Researcher: The target is a T9SS type A sorting domain-containing protein from Phaeodactylibacter sp.

Target sequence: RHLTVAWAGAVPTGTGHFTLSNMQGQAVWSVTKPSAPEVPLQLPELLPGVYALRVEVEGQIWVERVVIK

Starting nanobody, numbered sequentially: QVQLQESGGGLVQAGGSLRLSCAASGRTDSINAFGWFRKAPGKEREFVAAIIVGTGRTYYADSVKGRFAFSRDNAKNTVYLQMNSLKPEDTAVYYCVADVSDIIVINADEAYDYWGQGTQVTVSS

Predicted complex (target, then binder):
Amino acid sequence: RHLTVAWAGAVPTGTGHFTLSNMQGQAVWSVTKPSAPEVPLQLPELLPGVYALRVEVEGQIWVERVVIK
Amino acid sequence: QVQLQESGGGLVQAGGSLRLSCAASGRTDSINAFGWFRKAPGKEREFVAAIIVGTGRTYYADSVKGRFAFSRDNAKNTVYLQMNSLKPEDTAVYYCVADVSDIIVINADEAYDYWGQGTQVTVSS
């Protein structure tokens, strides 16, 4: 599954760390990408379920829900 | 919290144009992004377009780039989707959506917190 992540406000500077975790808190995928106004993410094949996407840039953290069908 | 109401759908000939409107009410100051998704019979919902409120940046599905234009009226908490050069494959129910999160997963329908009821667009050949 392909996702496009964008920022509500100013794009943070620095390297972004993107981690997908299952509902047990186990990281199942991660990638590091430079910050940009939009960040494309190519997810691997995952079991259907609810996952948390954690984004970290320079100590700031965002979390968003992602559903794999 | 946030309510969204679409309007402007209808029947139009191929090659024609329509403008969809979406009026937001409630806690509209919390909205960080607006979007449009569409659902055609027998197909999954698909992303059409989005706009980030704070930056004004717009995003489009490849299938609509160059034909659809997204805009926002700050004073009225209303967004518009101008749809030009319409094709029969554009026939769908179009949903206005809104997201209040600090990051926006543009093309993920599950990431949008608020949904309108939908407006039907039918493009005849």

Modeller: Every structure and binding outcome here is a computer prediction, not a measurement.

Researcher: The first round mutates binder tyrosine 59 to histidine in CDR2, plus isoleucine 104 to glycine and asparagine 107 to leucine in CDR3. Tyr59 rests on target Glu38, while the other two hydrogen-bond to the backbone at target Ala6 and at His2 and Thr4, respectively. Is association less stable?

Modeller: Yes, it is predicted to be far less stable, so the start remains our reference. No reliable pose emerges. Glycine may loosen the strand pairing, and leucine's side chain cannot hydrogen-bond.

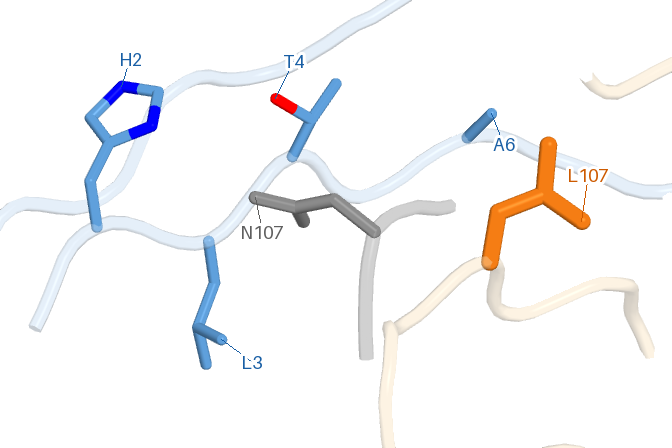
Asparagine 107 to leucine overlaid on the earlier pose near target His2, Leu3 and Thr4, with the old side chain gray, the new orange and the target blue. The close-ups each come from a single predicted structure, whose polar contacts are dashed; a bond that most other predictions lack is treated as absent in the text.

Researcher: Next come isoleucine 104 to threonine, valine 105 to glutamate and isoleucine 106 to valine. The isoleucines pair with the backbone of target Ala6 and Thr4, and the valine touches target Leu3 and Glu64. Keep or drop?

Modeller: Drop it; predicted binding suffers badly. The model cannot place this variant with confidence. A glutamate between the target's oily Leu3 and acidic Glu64 is a plausible culprit.

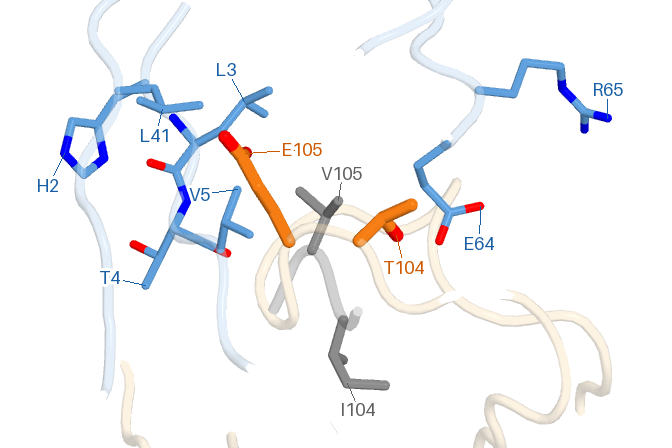
Valine 105 to glutamate and isoleucine 104 to threonine overlaid on the earlier pose near target Leu3 and Glu64.

Researcher: Take alanine 33 to phenylalanine in CDR1, isoleucine 103 to methionine and alanine 108 to asparagine. The alanines contribute little contact, while Ile103 sits against target Val5, Trp7, Val55, Trp62 and Glu64. Is this an improvement?

Modeller: Yes, a predicted improvement, and it becomes the reference. Binder Phe33 covers target Ala6, Trp7 and Ala8, Met103 keeps the hydrophobic contacts, and Asn108 hydrogen-bonds to target Glu64 and the Arg65 backbone. Filling unused space probably helps, though the credit is shared.

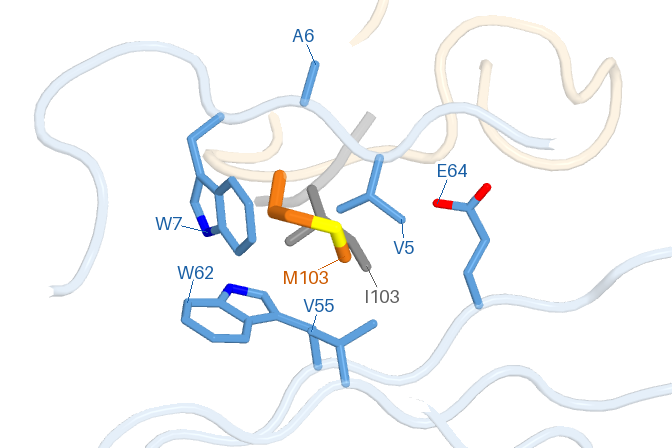
Isoleucine 103 to methionine among target Val5, Trp7, Val55 and Trp62.

Researcher: What about aspartate 102 to serine and aspartate 109 to glutamate? The first hydrogen-bonds to target Trp62 and the Ala8 backbone; the second grazes target Lys69. Weaker or stronger?

Modeller: Probably neither; predicted binding is roughly equal, and the reference stays. Binder Ser102 preserves both bonds, suggesting that charge is unnecessary there. Glu109 finds no lasting partner.

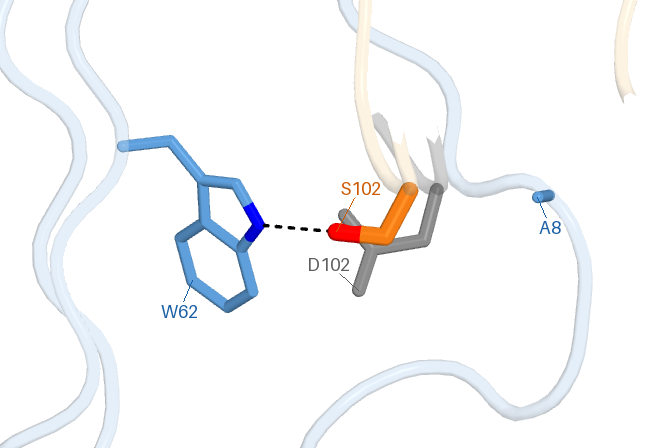
Aspartate 102 to serine beside target Ala8 and Trp62.

Researcher: Consider valine 105 to glutamine and asparagine 107 to phenylalanine. The valine touches target Leu3 and Glu64, and the asparagine bonds to the target's His2 and Thr4 backbone. Favourable or unfavourable?

Modeller: Strongly unfavourable in the prediction. Binder Gln105 reaches the target's Arg65 backbone but loses Glu64, while Phe107 merely leans on target Thr4. A ring cannot replace the amide's hydrogen bonds, which may explain part of the loss.

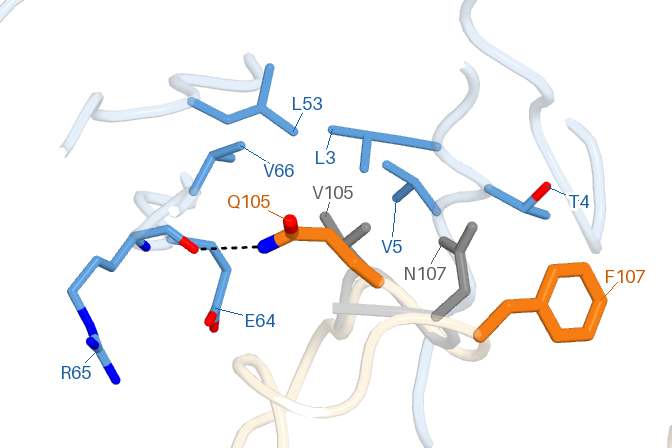
Valine 105 to glutamine and asparagine 107 to phenylalanine near target Leu3, Thr4 and Arg65.

Researcher: In CDR2 we have isoleucine 52 to leucine, threonine 55 to serine and arginine 57 to lysine. Ile52 contacts target Ala8; the others only brush target Ala8 and Glu38, respectively. Does association become less stable?

Modeller: No, computed stability is about the same, so none is carried forward. Binder Lys57 forms a salt bridge with target Glu38, while Leu52 and Ser55 make little or no contact. These small changes may cancel.

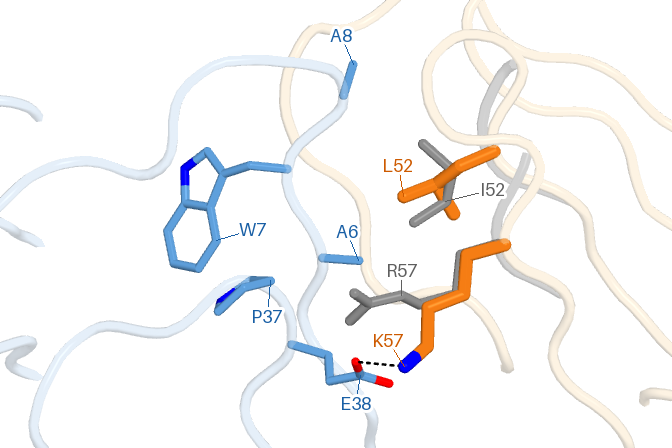
Isoleucine 52 to leucine and arginine 57 to lysine near target Trp7, Ala8 and Glu38.

Researcher: Now phenylalanine 33 to leucine, valine 105 to isoleucine and alanine 111 to proline. The ring covers target Ala6 through Ala8, the valine meets target Leu3 and Glu64, and the alanine also touches Glu64. Would you keep this variant?

Modeller: Drop it; predicted binding suffers. Binder Leu33 loses contact, Ile105 still packs but loses a backbone bond to target Glu64, and Pro111 shifts to target Val67. Leucine may be too short to replace the ring.

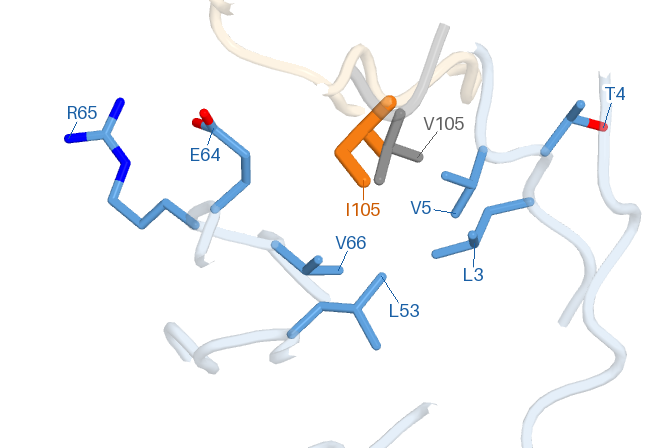
Valine 105 to isoleucine near target Leu3 and Glu64.

Researcher: Then serine 101 to glycine and alanine 111 to serine. Ser101 skims target Ala8, and Ala111 lies against target Glu64. Does this improve on the reference?

Modeller: Yes, it is predicted to, and both mutations carry forward. Binder Gly101 still hardly touches, while Ser111 hydrogen-bonds to target Glu64 as binder Val105 and Asn108 stop doing so. A hydroxyl suits that carboxylate, though glycine's flexibility could also contribute.

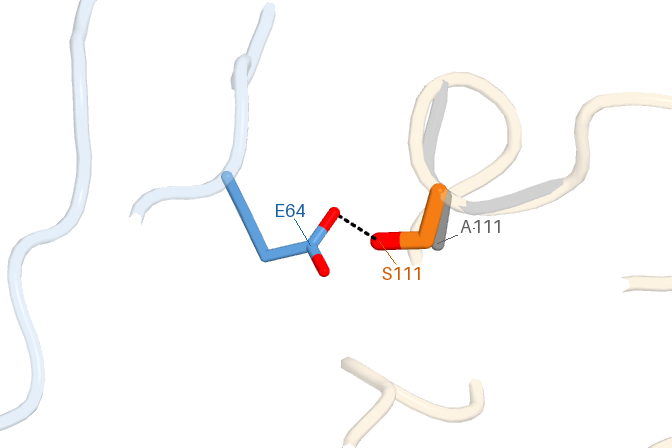
Alanine 111 to serine beside target Glu64.

Researcher: This round pairs isoleucine 106 to valine with aspartate 109 to glutamate. The isoleucine pairs with target Thr4 and packs against it and Ala6; the aspartate has no stable partner. Weaker or stronger?

Modeller: Roughly equal, by prediction, so the reference stands. Binder Val106 keeps target Thr4 but loses Ala6, while the longer Glu109 forms a salt bridge with target Lys69. One may offset the other.

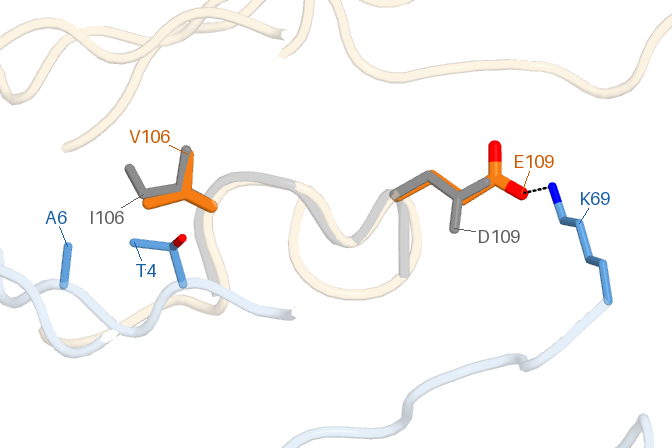
Isoleucine 106 to valine and aspartate 109 to glutamate near target Thr4, Ala6 and Lys69.

Researcher: Next are glycine 101 to aspartate, valine 105 to alanine and serine 111 to threonine. The glycine grazes target Ala8, the valine packs against target Leu3 and Glu64, and the serine bonds to Glu64. Favourable or not?

Modeller: Unfavourable, the model predicts. Binder Thr111 keeps the bond, but Ala105 hardly reaches the target, and Asp101 and Asp99 now lie near the target's acidic Glu64. Repulsion and lost packing are both likely costs.

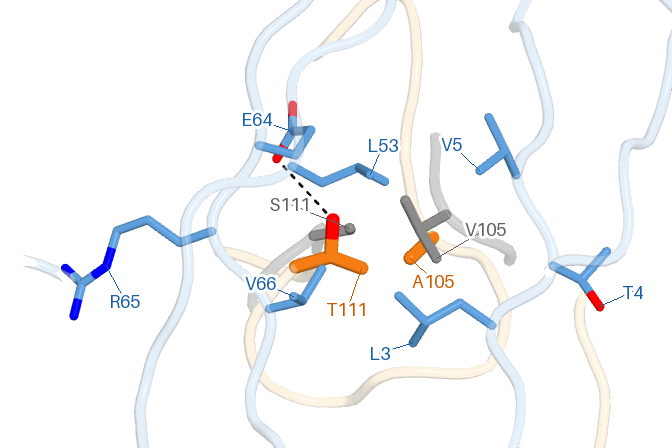
Valine 105 to alanine and serine 111 to threonine near target Leu3 and Glu64.

Researcher: Take aspartate 99 to histidine, aspartate 109 to glutamate and glutamate 110 to glycine. Neither aspartate holds a contact, while Glu110 touches target Val67 and forms a salt bridge with Arg65. Is association less stable?

Modeller: No, it is predicted to be more stable, giving a new reference. Binder His99 hydrogen-bonds to target Glu64, Glu109 meets target Val67 and Lys69, and Gly110 makes a backbone bond to target Arg65. Replacing an acid with a donor near Glu64 may help, as may the loop settling around glycine.

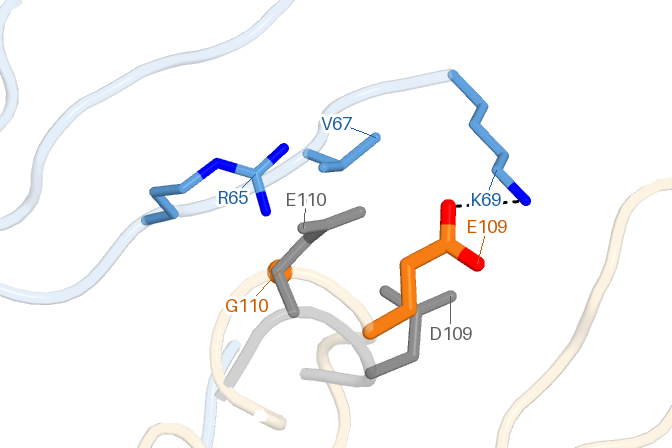
Glutamate 110 to glycine and aspartate 109 to glutamate near target Arg65, Val67 and Lys69.

Researcher: What of arginine 57 to lysine and glycine 110 to alanine? The arginine now forms a salt bridge with target Glu38, and the glycine has that bond to target Arg65. Keep or drop?

Modeller: Drop it; modelled binding declines. Binder Lys57 retains the bridge, but Ala110 trades its bond for packing, and His99 lets go of target Glu64. The added methyl may disturb the loop.

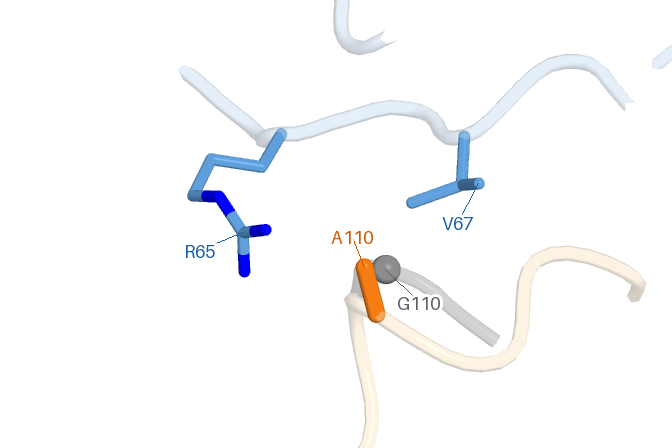
Glycine 110 to alanine near target Arg65 and Val67.

Researcher: Consider phenylalanine 33 to leucine, methionine 103 to leucine and isoleucine 104 to phenylalanine. Phe33 covers target Trp7 and Ala8, Met103 fills the patch around target Trp62, and Ile104 pairs with target Ala6. An improvement?

Modeller: No, a predicted step backward. Binder Leu103 keeps the same partners and Phe104 adds target Trp7 and Ala8, but Leu33 again loses touch. The new ring perhaps cannot compensate for the old one.

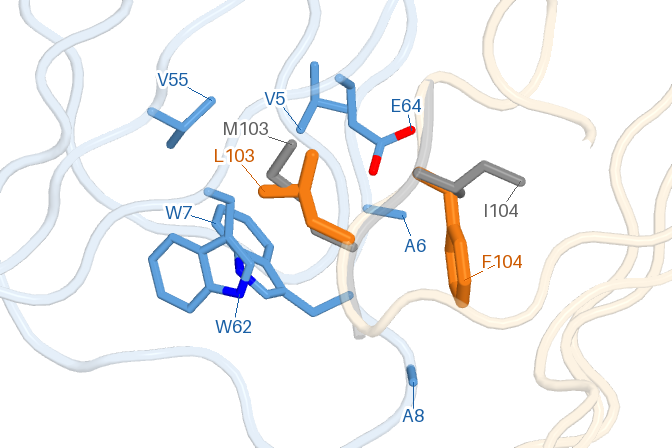
Methionine 103 to leucine and isoleucine 104 to phenylalanine near target Ala6, Trp7 and Trp62.

Researcher: Now isoleucine 52 to phenylalanine, valine 105 to isoleucine and asparagine 108 to valine. The first two touch target Ala8 and Leu3, respectively; the asparagine lies on target Val66 and Val67, bonding to the latter's backbone. Weaker or stronger?

Modeller: Much weaker, most likely, according to the model. Binder Phe52 keeps its contact and Ile105 adds target Leu53 and Glu64, but Val108 nearly disengages and His99 loses its bond. The missing amide or crowding at 105 could be responsible.

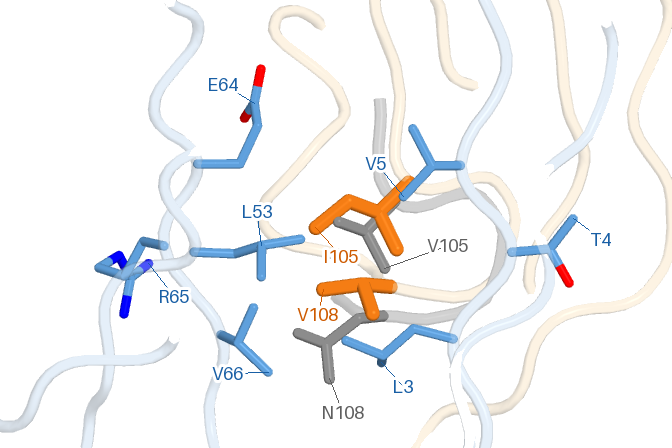
Valine 105 to isoleucine and asparagine 108 to valine near target Leu3, Leu53 and Val66.

Researcher: Then valine 105 to serine and serine 111 to asparagine, where the valine rests on target Leu3 and the serine bonds to target Glu64. Favourable or unfavourable?

Modeller: Predicted to be very unfavourable. Binder Ser105 gains bonds to target Glu64, but His99 and position 111 lose theirs, with Asn111 bonding to the target's Arg65 backbone instead. The new bonds seem a poor exchange for the old network and valine's hydrophobic bulk.

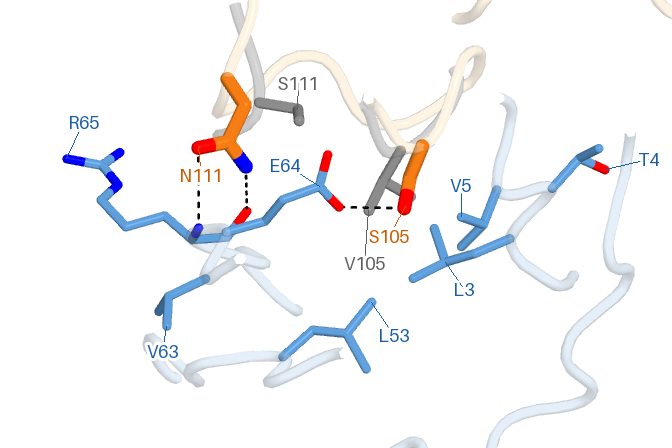
Valine 105 to serine and serine 111 to asparagine near target Leu3, Glu64 and Arg65.

Researcher: Next, isoleucine 104 to asparagine and glycine 110 to glutamate. The isoleucine pairs with and packs on target Ala6; the glycine's backbone bonds to target Arg65. Does association become less stable?

Modeller: Yes, computed stability falls. Binder Asn104 keeps the pairing without the packing. Glu110 regains its salt bridge with target Arg65, but His99 and Asn108 lose hydrogen bonds. As with alanine, a side chain at 110 may unsettle the loop.

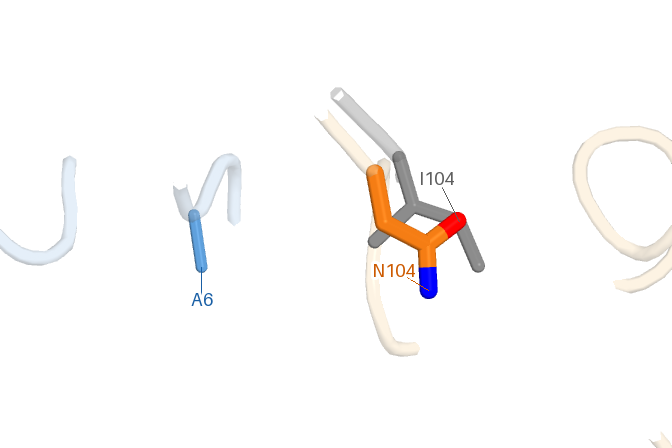
Isoleucine 104 to asparagine beside target Ala6.

Researcher: Take phenylalanine 33 to tyrosine, isoleucine 106 to aspartate and serine 111 to asparagine. They currently contact target Trp7 and Ala8, Thr4 and Ala6, and Glu64, respectively. Would you keep this one?

Modeller: Drop it; predicted binding falls sharply. Binder Tyr33 bonds to the target's Ala8 backbone but leaves Trp7, Asp106 loses target Ala6, and Asn111 scarcely reaches target Glu64. Reduced hydrophobic packing and the missing serine bond could both matter.

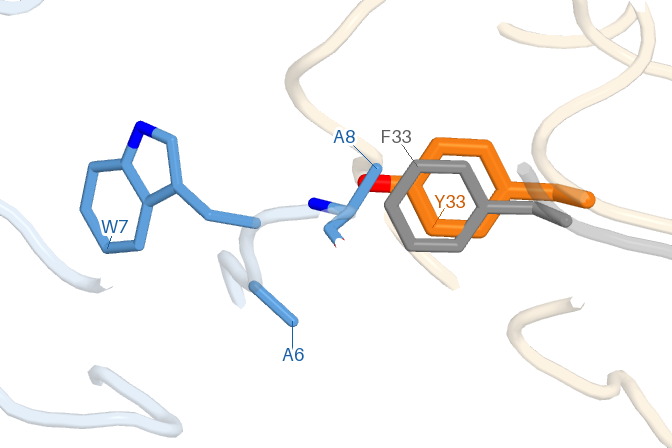
Phenylalanine 33 to tyrosine near target Ala6, Trp7 and Ala8.

Researcher: What about asparagine 32 to aspartate in CDR1, arginine 57 to serine and methionine 103 to glutamate? Asn32 touches target Ala8, Arg57 pairs with target Glu38, and Met103 sits among target Val5, Trp7, Val55, Trp62 and Glu64. An improvement?

Modeller: No, a large predicted step backward, with no trustworthy pose. Burying an acid in a hydrophobic patch beside target Glu64 is probably costly, and serine cannot form the salt bridge.

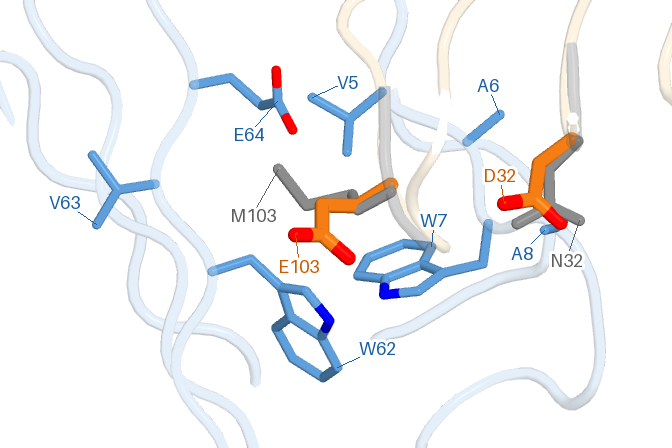
Methionine 103 to glutamate and asparagine 32 to aspartate overlaid on the earlier pose near target Trp7, Ala8 and Trp62.

Researcher: Which design comes out best?

Modeller: The round eleven reference, predicted to bind far better than the start, with a confidently modelled interface. It carries binder Phe33, His99, Gly101, Met103, Asn108, Glu109, Gly110 and Ser111.

Final sequence: QVQLQESGGGLVQAGGSLRLSCAASGRTDSINFFGWFRKAPGKEREFVAAIIVGTGRTYYADSVKGRFAFSRDNAKNTVYLQMNSLKPEDTAVYYCVAHVGDMIVINNEGSYDYWGQGTQVTVSS

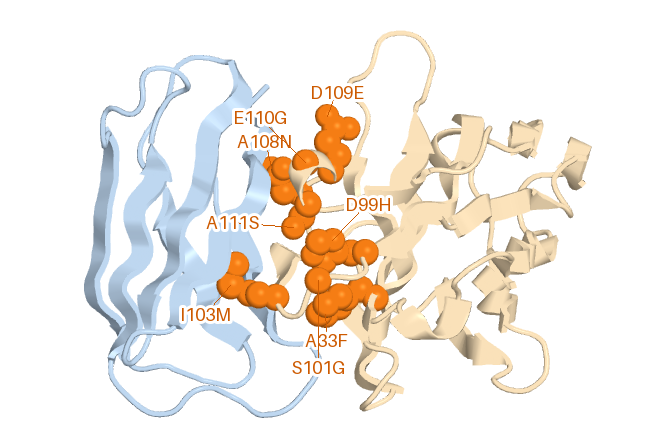
The final complex, with the target pale blue, the binder pale orange and side chains that differ from the start as orange spheres.

Researcher: What does this target want from a binder?

Modeller: The predictions favor a CDR3 whose backbone at 102, 104 and 106 pairs with target Ala8, Ala6 and Thr4. Along it they favor a hydrophobic residue at binder 103 for the patch around target Trp7 and Trp62, isoleucines at 104 and 106, and valine at 105 against target Leu3. Binder Asn107 and Asn108 supply bonds to the target's backbone, and Phe33 covers target Trp7 and Ala8.

They also favor hydrogen-bonding partners for target Glu64 at binder 99 and 111, glycine at 110, a positive charge at 57 for target Glu38, and glutamate at 109 for target Lys69.

They argue against acids near target Glu64 or the hydrophobic patch, against removing either asparagine's amide, and against replacing binder Phe33 or Val105. Because the mutations always come in groups, each single-position preference remains an inference.